Researcher: The target is a bacterial GIY-YIG nuclease family protein, or possibly one domain of it, and the binder is a nanobody.

Target: MYYVYILQSKKNQSLYIGYTTDIEKRLTEHNSGKSQATRPFRPYELIYYEAFVNMKDAKSREEYLKSGWGRRTINKMLKNYFL

Starting nanobody: QVQLQESGGGLVQPGGSLRLSCAASGSSFSDYLLGWYRQPPGKQREWVATITSYGKTNYADSVKGRFAISRDNAKNTVYLQMNDLKPEDTAVYYCNADDFGDNSWGQGTQVTVSS

This is the structural model for those sequences.
Amino acid sequence: MYYVYILQSKKNQSLYIGYTTDIEKRLTEHNSGKSQATRPFRPYELIYYEAFVNMKDAKSREEYLKSGWGRRTINKMLKNYFL
Amino acid sequence: QVQLQESGGGLVQPGGSLRLSCAASGSSFSDYLLGWYRQPPGKQREWVATITSYGKTNYADSVKGRFAISRDNAKNTVYLQMNDLKPEDTAVYYCNADDFGDNSWGQGTQVTVSS
Repeated sequence: MYYVYILQSKKNQSLYIGYTTDIEKRLTEHNSGKSQATRPFRPYELIYYEAFVNMKDAKSREEYLKSGWGRRTINKMLKNYFL
Repeated sequence: QVQLQESGGGLVQPGGSLRLSCAASGSSFSDYLLGWYRQPPGKQREWVATITSYGKTNYADSVKGRFAISRDNAKNTVYLQMNDLKPEDTAVYYCNADDFGDNSWGQGTQVTVSS
């Protein structure tokens, strides 16, 4: 399975959107400081993920979620979490 | 990308108050996570406060209870109300809009807390 996931910083609330084949391993890597992009605002929490059989579908979804329309989608689908 | 402009900085005595404003231009302001960061003299930029698109706030421990972040989506503006200011709050304050790692920053506004 190919996953597209969303993390939120417990510190500054910032969102990180990523792609992986192993969510638990990748989350551990982020929170242990192995990613420069997420290192300063650890710890992060997994708040959403999607699973795909096809890698290209997962990559296309990652690109969409990082777009302006994707931001709108995230705010709507996780509205109760962000309230 | 959002363009940001801070204002409202100045010189203030300890215990005083200031209100910072950050005007934004660009579409979809209401969809952004917005924040304030500061850079004290000789130090790295540090997080101060954030507010989500739905209004949920979070603060650095050093400013909790003294600072309040707010947003006015009709005016495309984010504010930082700073009360009970201390010399350690002296810094250049920056407005930020989170864009999933490709963040937008303002030019900064100087806040100096000195007797």

Where is the site?

Modeller: It spans the target's loop and strand from K10 to I17, F41, and a largely helical stretch from L65 to L83. Numbering is sequential along each chain, not by antibody convention. All structures here are predicted, and each effect comes from comparing modelled interfaces, not from measurement.

Researcher: The first design makes the nanobody mutations D31->E and K56->S. In CDR1, D31 rests against the target's R71 and hydrogen-bonds through its backbone to N75. In CDR2, K56 only grazes F82 and L83. What happens?

Modeller: Computed binding holds level, so the start remains the incumbent, the best design so far, on which each new one is built. E31 adds a salt bridge to the target's R72 and another bond to N75, while S56 stays peripheral. Extra polar contacts may merely repay the cost of displacing water.

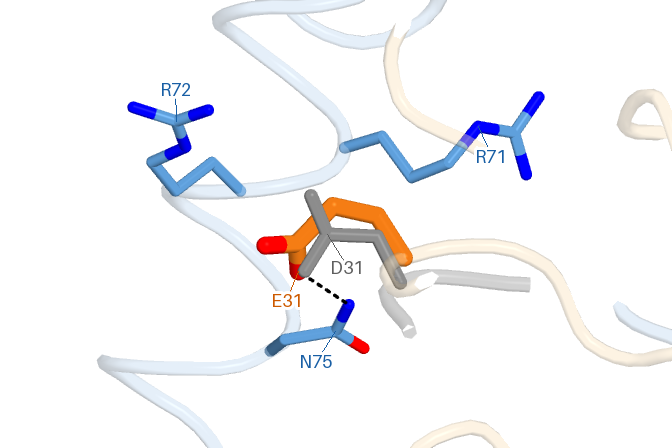
The nanobody's D31->E beside target R71, R72 and N75, with the old side chain gray, the new one orange and target residues blue. Only one of the repeated predictions is pictured each time, with dashes for its possible hydrogen bonds; the text follows the consensus of the predictions, so the two can differ.

Researcher: What about K56->F alone, at that same edge near the target's F82 and L83?

Modeller: It ranks far worse, with no reliable placement of the nanobody. Lysine's slight contacts don't explain this, though a rigid ring may be hard to accommodate.

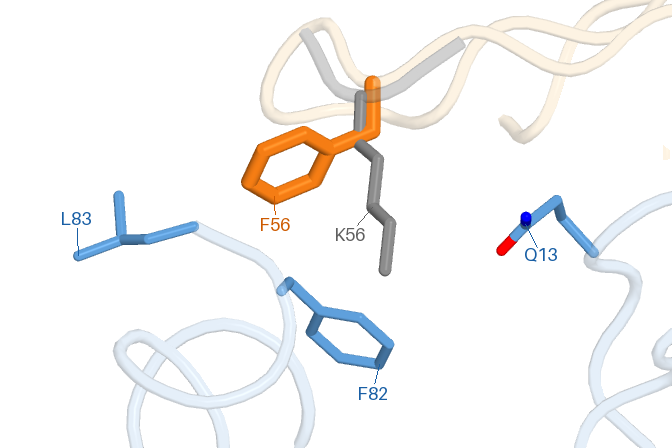
K56->F near target Q13, F82 and L83.

Researcher: Y54 in CDR2 lies against the target's N75, K79, F82 and L83, and bonds to the N75 backbone. How does Y54->D fare?

Modeller: Computed binding goes down sharply, and the complex becomes uncertain. Aspartate is probably too short and polar to cover that partly hydrophobic surface, even with a target lysine nearby.

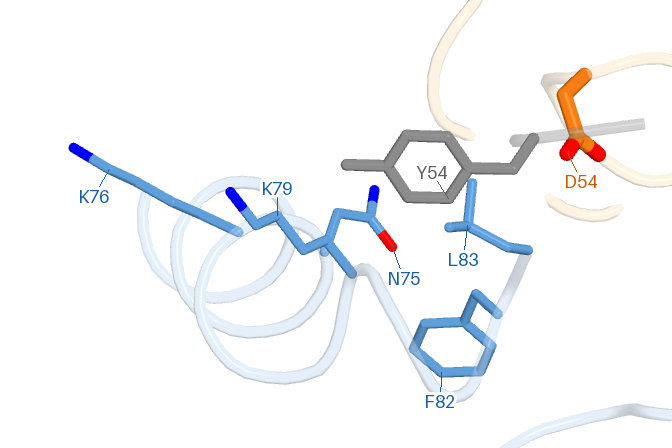
Y54->D with target N75, K76, K79, F82 and L83.

Researcher: In CDR3, F100 touches the target's L15, I17, K66, R71 and I74. And F100->S?

Modeller: That is predicted to bind far worse, with no dependable binding geometry. Serine presumably leaves this hydrophobic patch uncovered, and nothing else in this version of the loop fills in.

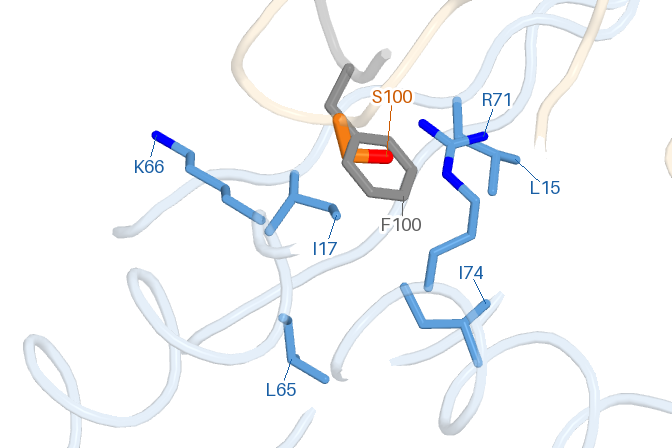
F100->S with target L15, I17, L65, K66, R71 and I74.

Researcher: Next come S53->L and D99->S. S53 hydrogen-bonds to the target's N75, and D99 forms a salt bridge with R71.

Modeller: The pair ranks worse. L53 touches N75 without bonding, S99 only brushes K66 and R71, and the nanobody's D31, Y54 and D98 each lose some packing. Giving up polar links for little new surface is the likely cost, though I can't divide it between the mutations.

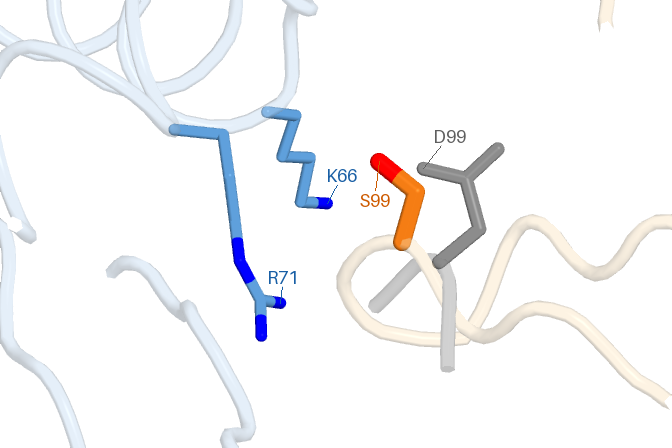
D99->S beside target K66 and R71.

Researcher: What of D99->W with G101->Q? D99 has that bridge to R71, while G101 has no lasting contact with the target.

Modeller: Computed binding goes up, and this becomes the incumbent. W99 spreads over the target's L15, I17, R71 and I74 and bonds to the backbone of K66 and S67, while the nanobody's F100 comes off L15. In CDR2, T52 and K56 now engage the target's Q13. Burying the large ring plausibly outweighs the lost bridge. Q101 makes no steady contact, but its share isn't isolated.

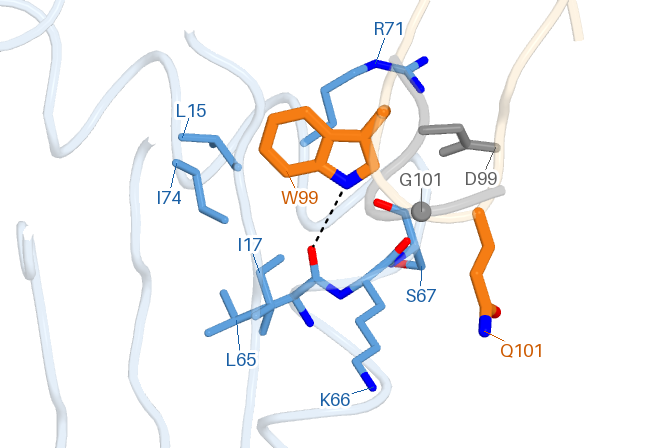
D99->W and G101->Q with target L15, I17, L65, K66, S67, R71 and I74.

Researcher: T52 now leans on the target's Q13. What does T52->N do?

Modeller: It is predicted to bind better and is carried forward. N52 hydrogen-bonds to the backbone of the target's F82, suggesting that its amide has the reach threonine lacks. W99 also shifts from L15 toward S67 and G68, while D31 and Y32 ease away from R71.

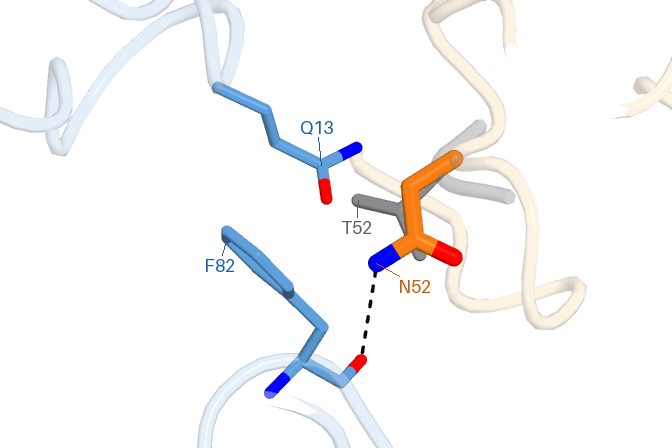
T52->N with target Q13 and F82.

Researcher: Now K56->R with F100->S. The backbone of K56 bonds to the target's Q13, and F100 touches Y16, I17 and K66.

Modeller: The ranking is essentially unchanged, so the incumbent stays. R56 keeps the Q13 bond and adds bonds to the target's Y81 and F82 backbone, while S100 bonds to the I17 backbone. Serine is tolerated this time, probably because W99 covers the hydrophobic patch, although R56 could be offsetting a loss.

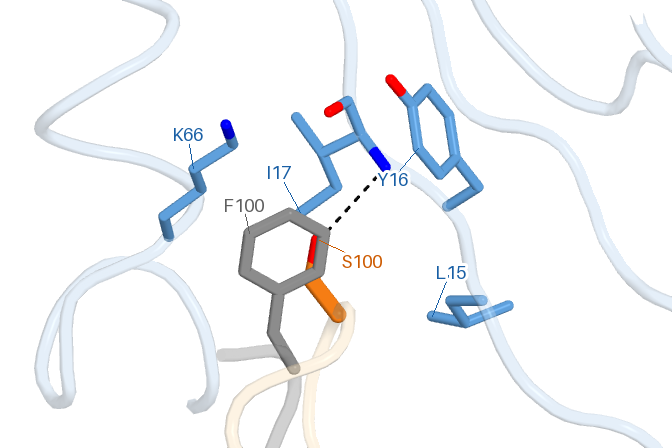
F100->S with target L15, Y16, I17 and K66.

Researcher: Take L33->E with T50->Q. L33 in CDR1 sits against the target's Q13 and S14, and T50 in CDR2 hydrogen-bonds with N12 and Q13.

Modeller: This design ranks far worse. Both new side chains scarcely reach the target, and the nanobody's K56 and N58 lose their bonds to the target's Q13, K10 and K11. The fit around that loop seems to need a compact residue at 50, an uncharged one at 33, or both.

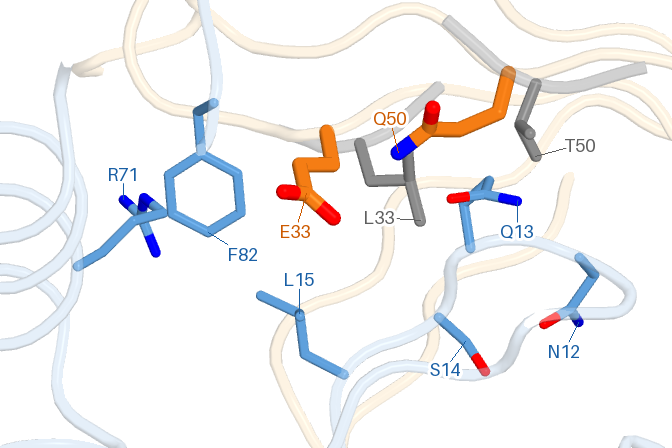
L33->E and T50->Q with target N12, Q13, S14, L15, R71 and F82.

Researcher: And T50->L alone, replacing the threonine that bonds to N12 and Q13?

Modeller: Predicted binding goes down steeply. L50 touches the target's Q13 and S14, but the hydrogen bonds vanish. The framework suffers too, with Y37 losing its bond to N12 and W47 its contact with K11. Threonine's small size and hydroxyl likely hold this polar network together.

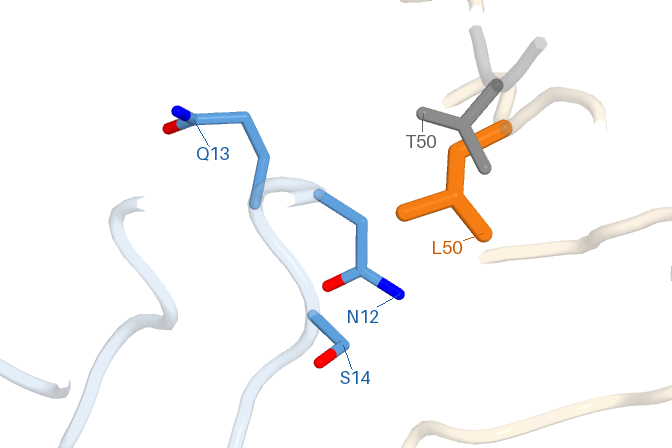
T50->L with target N12, Q13 and S14.

Researcher: How about Y32->W with K56->Q? Y32 just skims the target's R71, and K56 has its backbone bond to Q13.

Modeller: The pair is predicted to bind far worse. W32 finds no stable contact, and Q56 touches L83 instead of bonding to Q13. T50 and N58 also lose bonds to the target's Q13 and K10, so a loosened hold on that loop may be responsible. Either mutation could cause it.

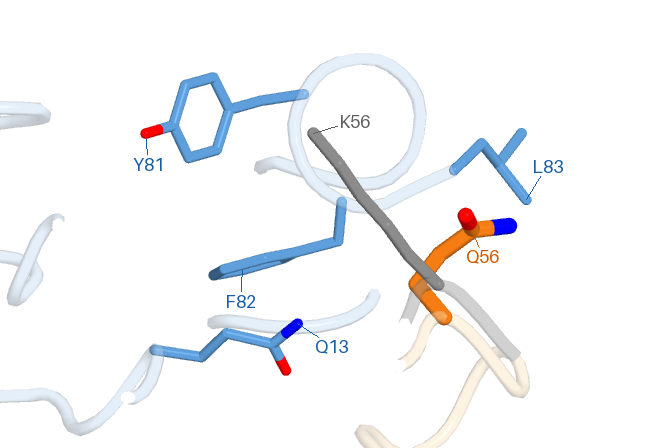
K56->Q with target Q13, Y81, F82 and L83.

Researcher: Then Y32->M with L33->Y, where Y32 is marginal at the target's R71 and L33 rests on Q13 and S14?

Modeller: That ranks far worse. M32 remains marginal, while Y33 reaches the target's L15, R71 and F82 and bonds to N75. However, T50 and K56 lose their bonds to Q13. The larger ring may push that loop away, though the methionine can't be ruled out.

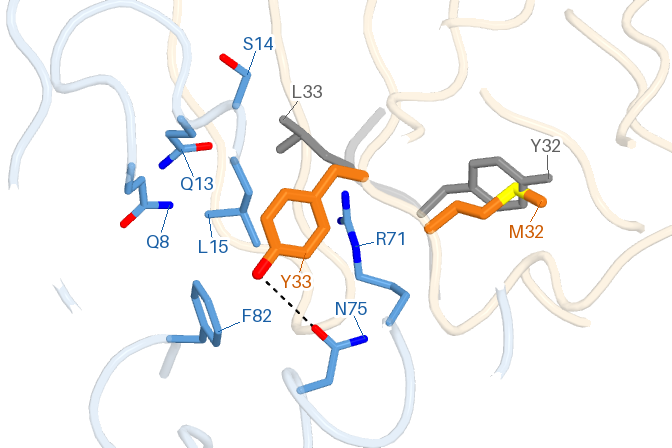
L33->Y and Y32->M with target Q8, Q13, S14, L15, R71, N75 and F82.

Researcher: What happens with F100->V, given the ring's contacts with the target's Y16, I17 and K66?

Modeller: Computed binding stays about the same, and the incumbent stands. V100 keeps I17 and K66 and drops Y16. This single mutation suggests the ring is dispensable once W99 is present.

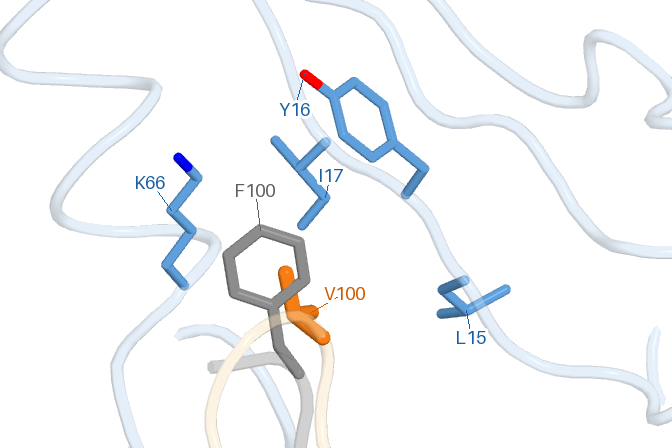
F100->V with target L15, Y16, I17 and K66.

Researcher: Consider N52->W with S53->H. N52 bonds to the target's F82 backbone, and S53 to N75.

Modeller: It is predicted to bind far worse, and no credible complex emerges. Adjacent rings may crowd a turn where small polar residues fit, but without a trustworthy structure that is a guess.

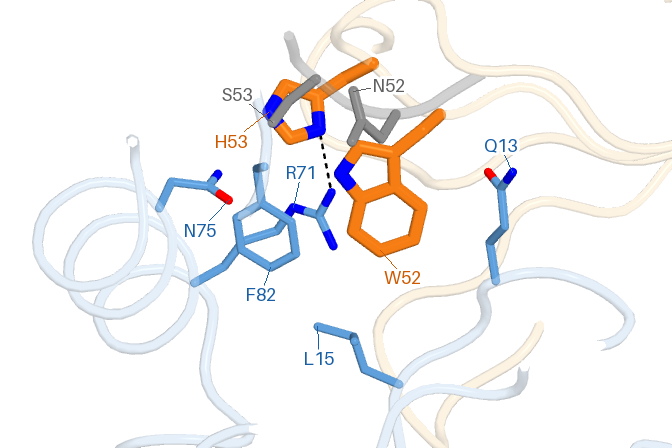
N52->W and S53->H with target Q13, L15, R71, N75 and F82.

Researcher: And N52->M with F100->E? N52 has that F82 backbone bond, and F100 meets the target's Y16, I17 and K66.

Modeller: Computed binding goes down a long way. M52 touches F82 but loses the bond. E100 retains the ring's neighbors and adds a bond to the I17 backbone. Since position 100 tolerates other substitutions beside W99, I suspect the methionine, though a charge against I17 could also be costly.

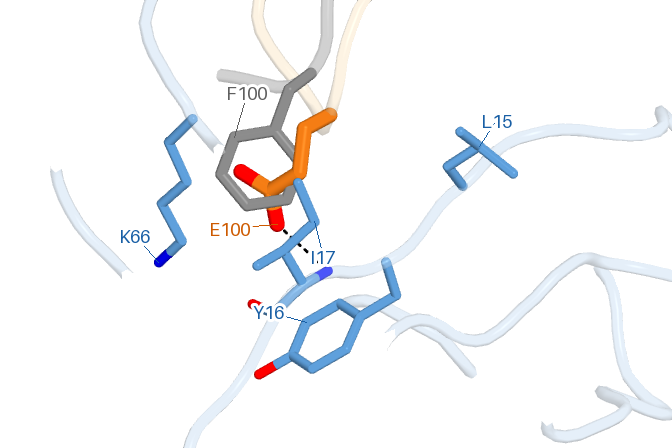
F100->E with target L15, Y16, I17 and K66.

Researcher: What about D98->N with F100->A? D98 hardly contacts the target's S14 and R71, while F100 lies against Y16, I17 and K66.

Modeller: This ranks better and becomes the incumbent. N98 only grazes S14 and L15, and A100 touches just I17. The nanobody's D31 and Y32 return to the target's R71, with Y32 now hydrogen-bonding to it, while W99 leaves S67 and G68. Shedding bulk and charge may let the loops settle, but neither mutation can be credited alone.

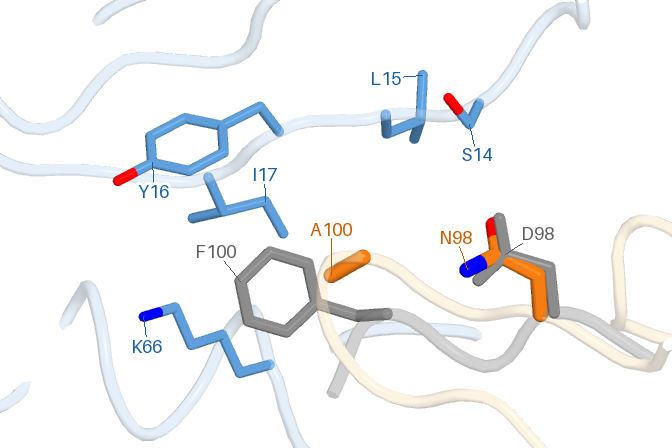
F100->A and D98->N with target S14, L15, Y16, I17 and K66.

Researcher: Which design is best overall?

Modeller: That last one, which is predicted to bind far better than the start and has a confidently modelled interface. It carries T52->N, D98->N, D99->W, F100->A and G101->Q.

Final nanobody: QVQLQESGGGLVQPGGSLRLSCAASGSSFSDYLLGWYRQPPGKQREWVATINSYGKTNYADSVKGRFAISRDNAKNTVYLQMNDLKPEDTAVYYCNANWAQDNSWGQGTQVTVSS

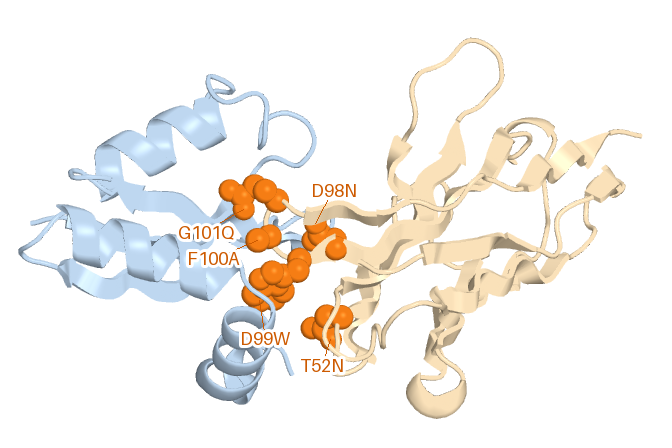
The final complex, with the target pale blue, the nanobody pale orange and side chains that differ from the start as orange spheres.

Researcher: So what does this target want from a binder?

Modeller: The predictions favor a large aromatic on the target's L15, I17, K66, R71 and I74 patch, supplied here by W99. With that in place, the nanobody's position 100 can be small, and Q101 can reach the target's Y16 and I17. They also favor Y54 across the target's N75, K79, F82 and L83, and N52 bonding to the F82 backbone.

Along the target's K10 to S14 segment, they favor a close, largely polar fit centered on the nanobody's T50, supported by L33, Y37, W47, K56 and N58. D31 and Y32 add contact with the target's R71.

They disfavor leucine at nanobody position 50, aspartate at 54, phenylalanine at 56, and leaving the hydrophobic patch bare. Replacing Y32 or L33, or enlarging N52 or S53, also looks risky, although that evidence comes only from paired mutations.